# A nanobody against an addiction module antitoxin

Target, a bacterial addiction module antitoxin: MDKYAIEIIPKAEKEFLTLPDNVRVKIREKILSLEDNPRPFGCKKLKETGYYRLRSGSYRVIYSVDDKLKIAKVLSIAHRKDVYR

Starting nanobody: EVKLVESGGGLVQPGGSLRLSCAASGFTIERYIMGWYRQTPGKQRDLVADILNPSTIRYGDSVKGRFTISRDNTKNTVYLQMNSLKPEDTAVYYCAATGLFNRRVVYWGQGTQVTVSS

In silico complex, binder last:
Amino acid sequence: MDKYAIEIIPKAEKEFLTLPDNVRVKIREKILSLEDNPRPFGCKKLKETGYYRLRSGSYRVIYSVDDKLKIAKVLSIAHRKDVYR
Amino acid sequence: EVKLVESGGGLVQPGGSLRLSCAASGFTIERYIMGWYRQTPGKQRDLVADILNPSTIRYGDSVKGRFTISRDNTKNTVYLQMNSLKPEDTAVYYCAATGLFNRRVVYWGQGTQVTVSS
Repeated sequence: MDKYAIEIIPKAEKEFLTLPDNVRVKIREKILSLEDNPRPFGCKKLKETGYYRLRSGSYRVIYSVDDKLKIAKVLSIAHRKDVYR
Repeated sequence: EVKLVESGGGLVQPGGSLRLSCAASGFTIERYIMGWYRQTPGKQRDLVADILNPSTIRYGDSVKGRFTISRDNTKNTVYLQMNSLKPEDTAVYYCAATGLFNRRVVYWGQGTQVTVSS
């Protein structure tokens, strides 16, 4: 199985770098796992955009998958509670 | 051209201290996990320490409590303070840069020799 390249847009990179320490470690490992399987157990395809969502605790990672180019692109990393802030 | 240039190696007695520096050029270290690896003849390079930021640091078990890694993104430099040195710390020490989402080192330095001997 060919591996996927991981890309991250500037907005998501900034969000990643501001995560709490223990969250950052867990989210990095989840993002790295997309290299081997871009649709891991627990991912959800979002019907309106076709993007995917992963969760790590109260955080979510939104990403796109391009199977032709073998790219998983991280688009956002946010805490669930930040909806009101 | 990307370069990582180590300095501060040398000969030191057991119990002594050394401070290694690694100056990066050709790229900015801000978006990299910076680290130090060491290698003795006939063995693979082993992680000594790496750092993303001051609260995200790993140390190898044999150096924890004795070595301190730090980085200064404004000087594009990473440091390794090595205290309470032992003969088994003798090795070539390599500076390394790993991308935020790469599993492997993407840039290596040339290495600096550290020798701990009476």

The site was a mostly helical surface spanning target Glu13 to Glu35, joined by strand residues Ile6 and Ile8. The nanobody's CDR1 loop met target Glu13, CDR2 lay by target Asp21 and Arg24, and CDR3 covered a hydrophobic patch around target Phe16.

Every structure and outcome here was computed, not measured. Numbering is sequential along each chain, and residues belong to the nanobody unless marked as the target's. Each step mutated the baseline, the best design so far.

## CDR3 and its neighbouring loops

Step 1. With I33E, S55R, N102Q and R103Y, predicted binding got far worse. Arg103 had formed a salt bridge with target Glu35 and a hydrogen bond to the backbone of target Leu32. Tyrosine lacks that charge, a possible cause, but the variant had no reliable pose to inspect.

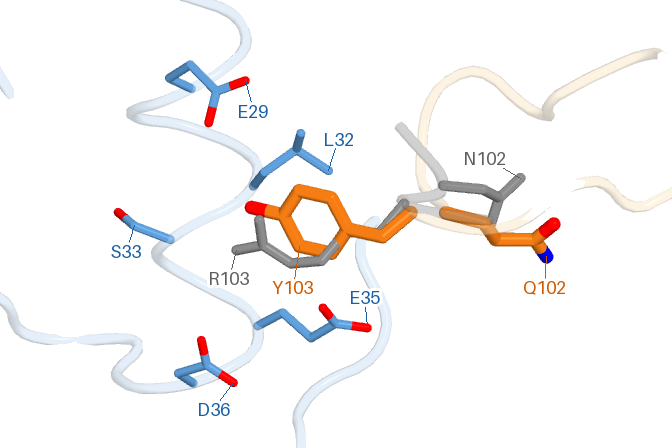
R103Y and N102Q overlaid on the baseline pose near target Leu32 and Glu35, with old side chains gray, new ones orange and target residues blue. Throughout, dashed lines are the polar contacts of just the one model drawn; the discussion ignores those that don't recur across predictions.

Step 2. The I33T, S55T and L100F mutations sharply reduced predicted affinity. Leu100 had rested against target Phe16 and Leu17 while its backbone hydrogen-bonded to target Arg28. A rigid ring may have fitted poorly there, though the new placement was too uncertain to tell.

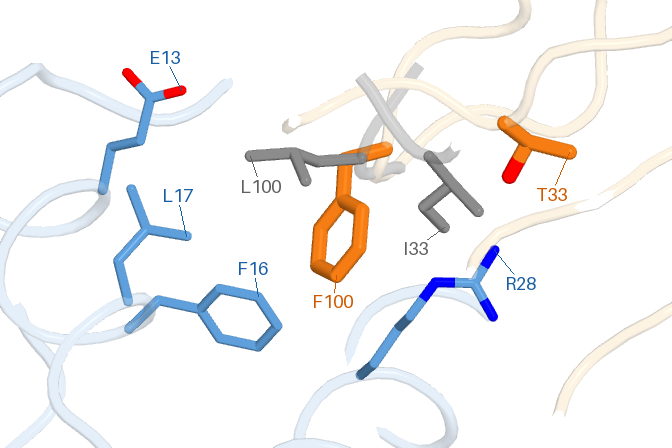
L100F and I33T with target Phe16, Leu17 and Arg28.

Step 3. S55K, F101M and R103L: modelled binding deteriorated greatly. Phe101 had nestled among target Ile6, Ile8, Phe16, Arg28 and Ile31. Flexible methionine may have filled this largely nonpolar pocket less well, and leucine could not replace the Arg103 salt bridge. No dependable complex emerged.

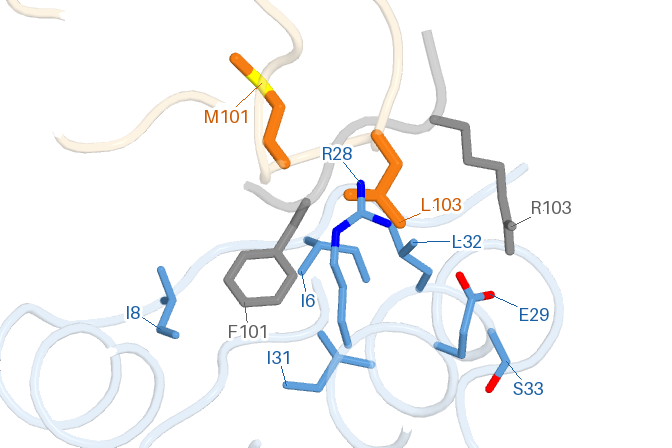
F101M and R103L on the baseline pose, near target Ile6, Ile8 and Leu32.

Step 4. Judged against the baseline, L52I, T98V and L100K conferred much weaker predicted binding. Leu52 and Thr98 had only grazed the target, so a charged lysine facing target Phe16 and Leu17 seemed the likeliest reason the pose became uncertain.

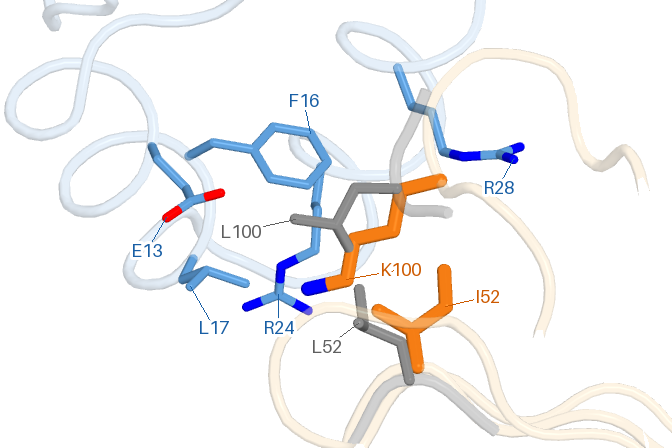
L100K and L52I on the baseline pose, near target Phe16, Leu17 and Arg24.

Step 5. The N53E, T56D and L100M variant was predicted to be a far weaker binder. Thr56 had hydrogen-bonded to target Arg24, and Asn53 had lain near target Asp21, which might repel added acids. Without a trustworthy pose, that possibility could not be separated from altered packing at position 100.

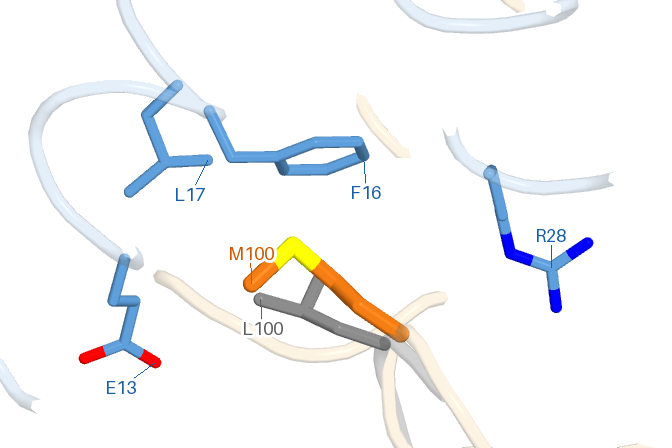
L100M with target Phe16, Leu17 and Arg28.

Step 6. Together, I33V, F101I and N102R greatly weakened computed affinity. Branched isoleucine replaced the pocket's flat ring, and a positive charge arrived where the Asn102 backbone had bonded to target Arg28, itself positive. Either could have left the docking unresolved.

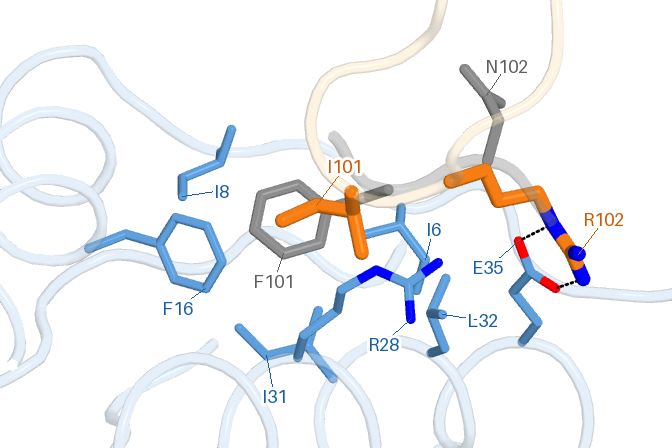
F101I and N102R with target Phe16, Arg28 and Ile31.

Step 7. With R31K, S55A, L100F and R103E, expected binding fell steeply. Arg31 had paired with target Glu13, and Arg103 with target Glu35. Lysine kept its position's charge, whereas glutamate reversed it and may have been repelled. The new contacts could not be established.

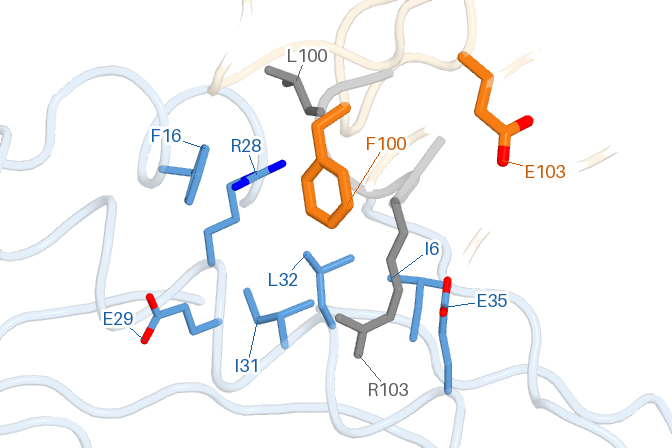
L100F and R103E with target Phe16, Glu29 and Glu35.

Step 8. The T56K, F101V and R103F mutations cut predicted affinity severely. They put a positive charge near target Arg24, shrank the pocket residue and removed the partner of target Glu35. Any of these might explain why no convincing pose remained.

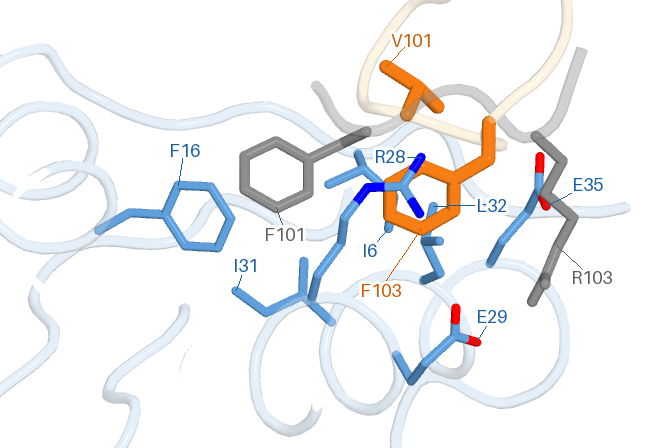
F101V and R103F on the baseline pose, near target Phe16, Ile31 and Glu35.

Step 9. S55K, F101L and R103N: modelled binding dropped far below the baseline, still the starting design. Ser55 had hydrogen-bonded to target Asp21. Lysine could in principle pair with that acid, but with the Phe101 ring and Arg103 charge also gone, the nanobody found no clear placement.

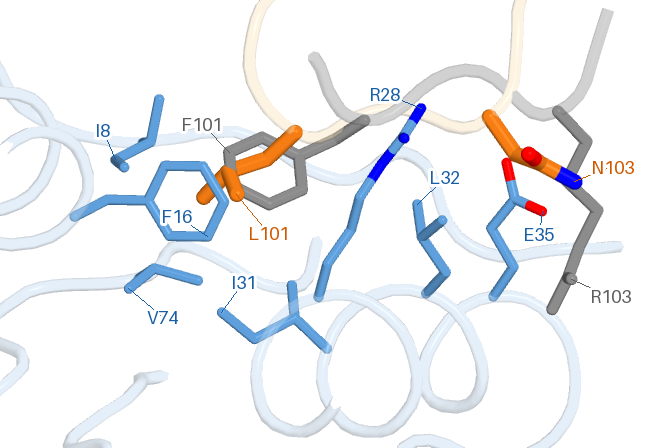
F101L and R103N with target Ile8, Phe16 and Glu35.

## The rim and the hydrophobic pocket

Step 10. Against the baseline, I33V, S55A, G99P and N102T conferred better predicted binding, and all were carried forward. Ala55 gave up the hydrogen bond to target Asp21, and Thr102 the backbone bond to target Arg28. Meanwhile Asn53 settled against target Asp21 and Thr56 against target Val25, while Arg103 lost its bond to the target Leu32 backbone and gained a salt bridge with target Glu29. Proline may have stiffened CDR3 helpfully, but no mutation was tested alone.

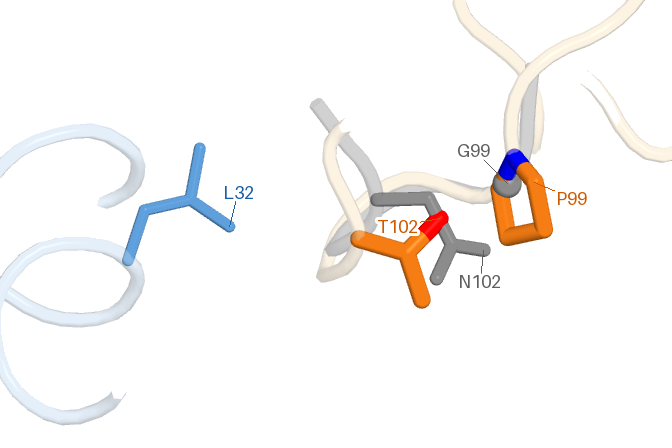
N102T and G99P with target Leu32.

Step 11. The V33Q, N53R and F101D variant was expected to bind far more weakly than the new baseline. Asn53 had leaned on target Asp21, and Phe101 on the pocket's nonpolar walls. Burying an aspartate there would be costly, which plausibly explained the lack of a settled pose.

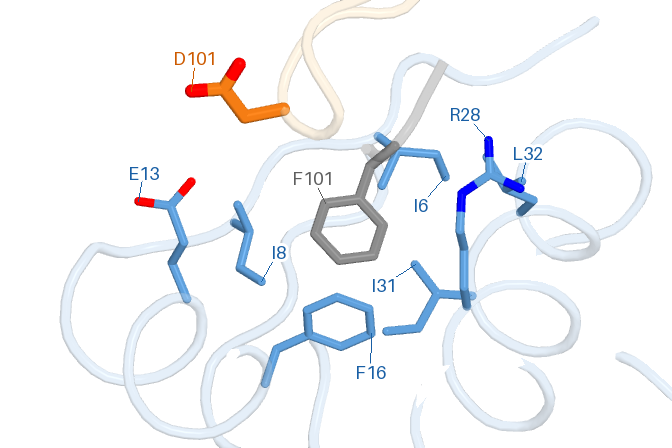
F101D on the baseline pose, near target Ile6, Ile8, Phe16 and Ile31.

Step 12. In combination, T56V, F101S and T102V badly weakened computed affinity. Valine could plausibly have kept the Thr56 contact with target Val25, but small, polar serine would leave the pocket mostly empty. The pose was again indeterminate.

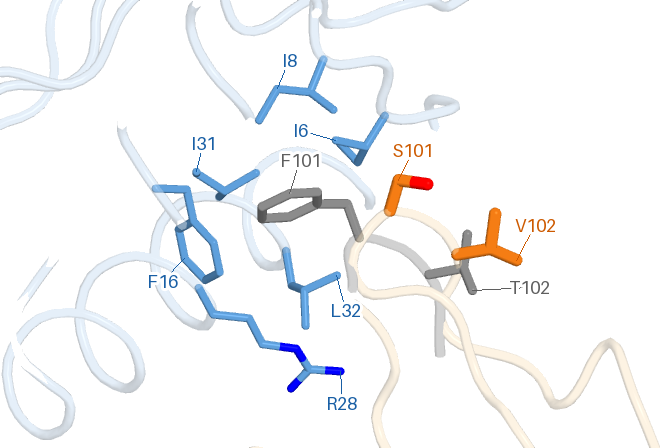
F101S and T102V on the baseline pose, near target Phe16, Ile31 and Leu32.

Step 13. With A55G, T56N and T102L, predicted binding got better, and this became the baseline. The Gly55 backbone hydrogen-bonded to target Asp21, and Asn56 bonded to that residue's backbone while staying against target Val25. Leu102 restored the backbone bond to target Arg28, and Leu52 packed against target Arg24. The added polar contacts may have contributed jointly.

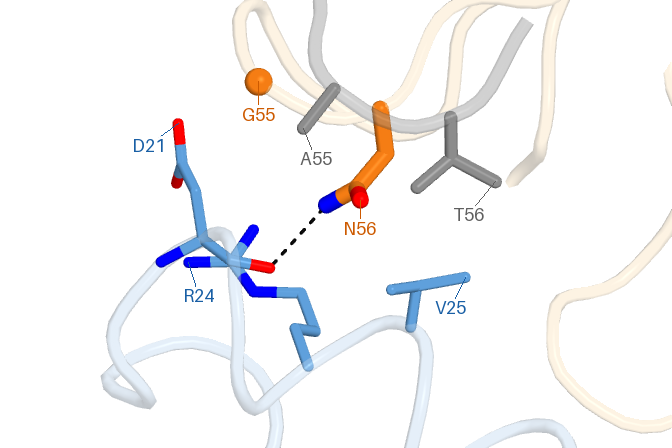
T56N and A55G with target Asp21, Arg24 and Val25.

## The CDR2 turn and the CDR3 tip

Step 14. The P54Y, L100Y and R103Y mutations reduced predicted affinity drastically. Pro54 had only brushed target Asp21, but Leu100 had packed against target Phe16 and Arg103 had paired with target Glu29. Added bulk or lost charge may have prevented a well-defined complex.

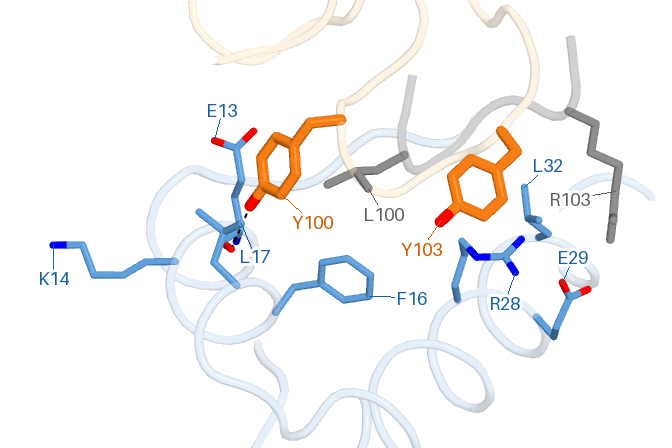
L100Y and R103Y with target Phe16, Glu29 and Leu32.

Step 15. L100K, F101Y and R103K: modelled binding deteriorated sharply. Lys100 brought charge to a nonpolar contact, and Tyr101 a hydroxyl to the pocket. Lys103 stayed positive but lacked arginine's broad, flat end. No credible pose showed which mattered most.

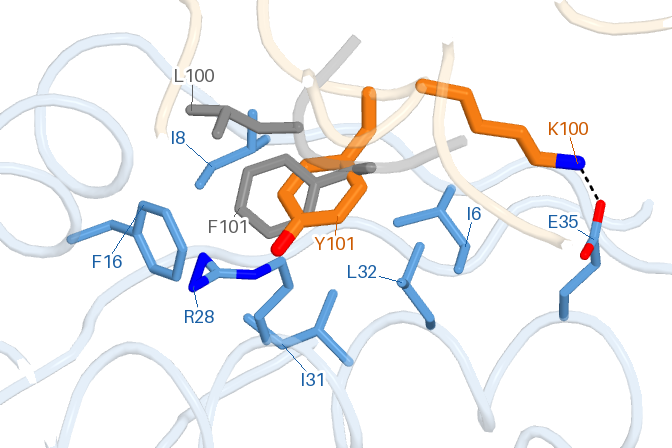
F101Y and L100K with target Ile6, Ile8 and Phe16.

Step 16. Relative to the baseline, G55T, F101Y and L102I conferred greatly diminished predicted binding. Gly55 and Leu102 had made backbone bonds to target Asp21 and Arg28, respectively. Branching close to the backbone might have disturbed these, or the pocket might have rejected the hydroxyl; the docking was too doubtful to say.

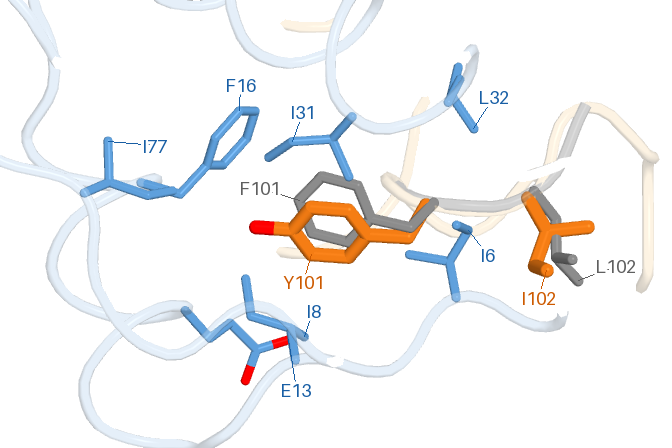
F101Y and L102I on the baseline pose, near target Phe16, Ile31 and Leu32.

Step 17. The G55I, L100V and L102V variant was predicted to be the weaker binder. Val100 kept leucine's contacts and Ile55 packed against target Asp21 and Asn22, but the backbone bonds at 55 and 102 disappeared. Asn53 replaced Asn56 in bonding to the target Asp21 backbone, and Leu52 lost its packing with target Arg24.

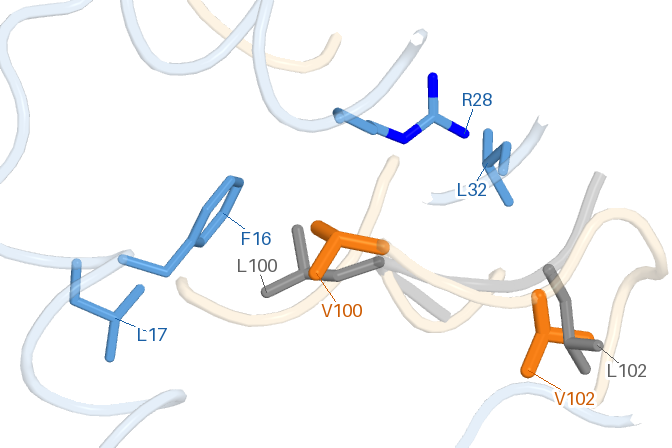
L100V and L102V with target Phe16, Arg28 and Leu32.

Step 18. Together, G55A, R58N and L102T improved computed affinity and were kept. Ala55 rested against target Asp21, while position 58 made no lasting target contact before or after. The backbone bonds at 55 and 102 were lost, and the contacts of Leu52, Asn53 and Asn56 shifted just as in step 17. The contacts therefore did not explain the gain.

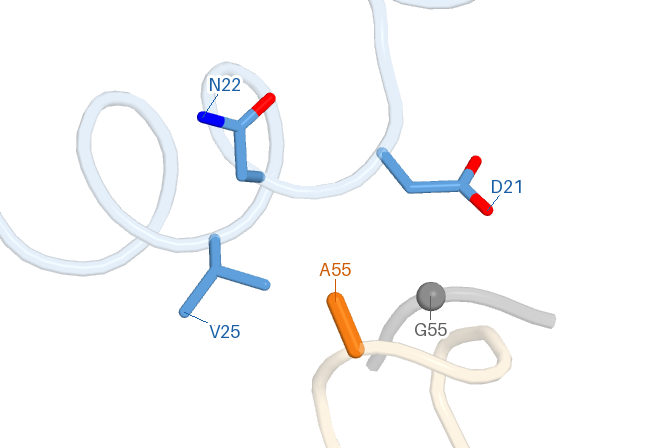
G55A with target Asp21, Asn22 and Val25.

## The whole interface

Step 18 gave the best design, predicted to bind far better than the start. It carried I33V, S55A, T56N, R58N, G99P and N102T.

Final sequence: EVKLVESGGGLVQPGGSLRLSCAASGFTIERYVMGWYRQTPGKQRDLVADILNPANINYGDSVKGRFTISRDNTKNTVYLQMNSLKPEDTAVYYCAATPLFTRRVVYWGQGTQVTVSS

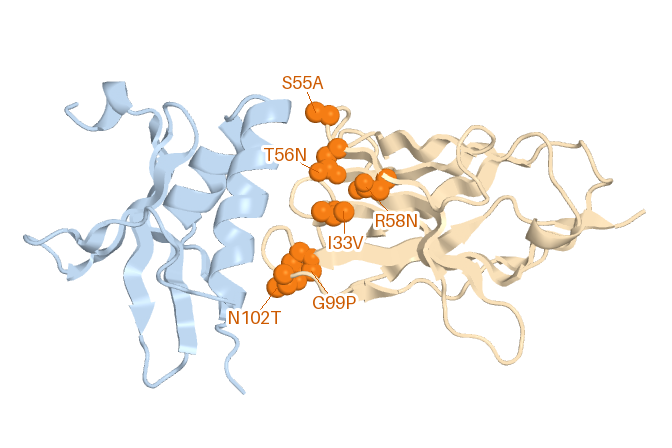
The final complex, with the target pale blue, the nanobody pale orange and side chains that differ from the start as orange spheres.

The predictions favored a hydrophobic centre flanked by positive charges. Phe101 filled the pocket of target Ile6, Ile8, Phe16, Arg28 and Ile31, while Leu100 lay against target Phe16 with its backbone bonded to target Arg28. On either side, Arg31 and Arg103 paired with target Glu13 and Glu29. In CDR2, they favored a small alanine or glycine at 55 beside target Asp21, neutral asparagines at 53 and 56, and nonpolar Leu52 against the helix.

They disfavored every variant that replaced Leu100, Phe101 or Arg103, or added charge at 53, 55 or 56, although these mutations always came in groups, so individual blame remained an inference. The predicted gains came from leaving the anchors intact and adjusting the residues around them.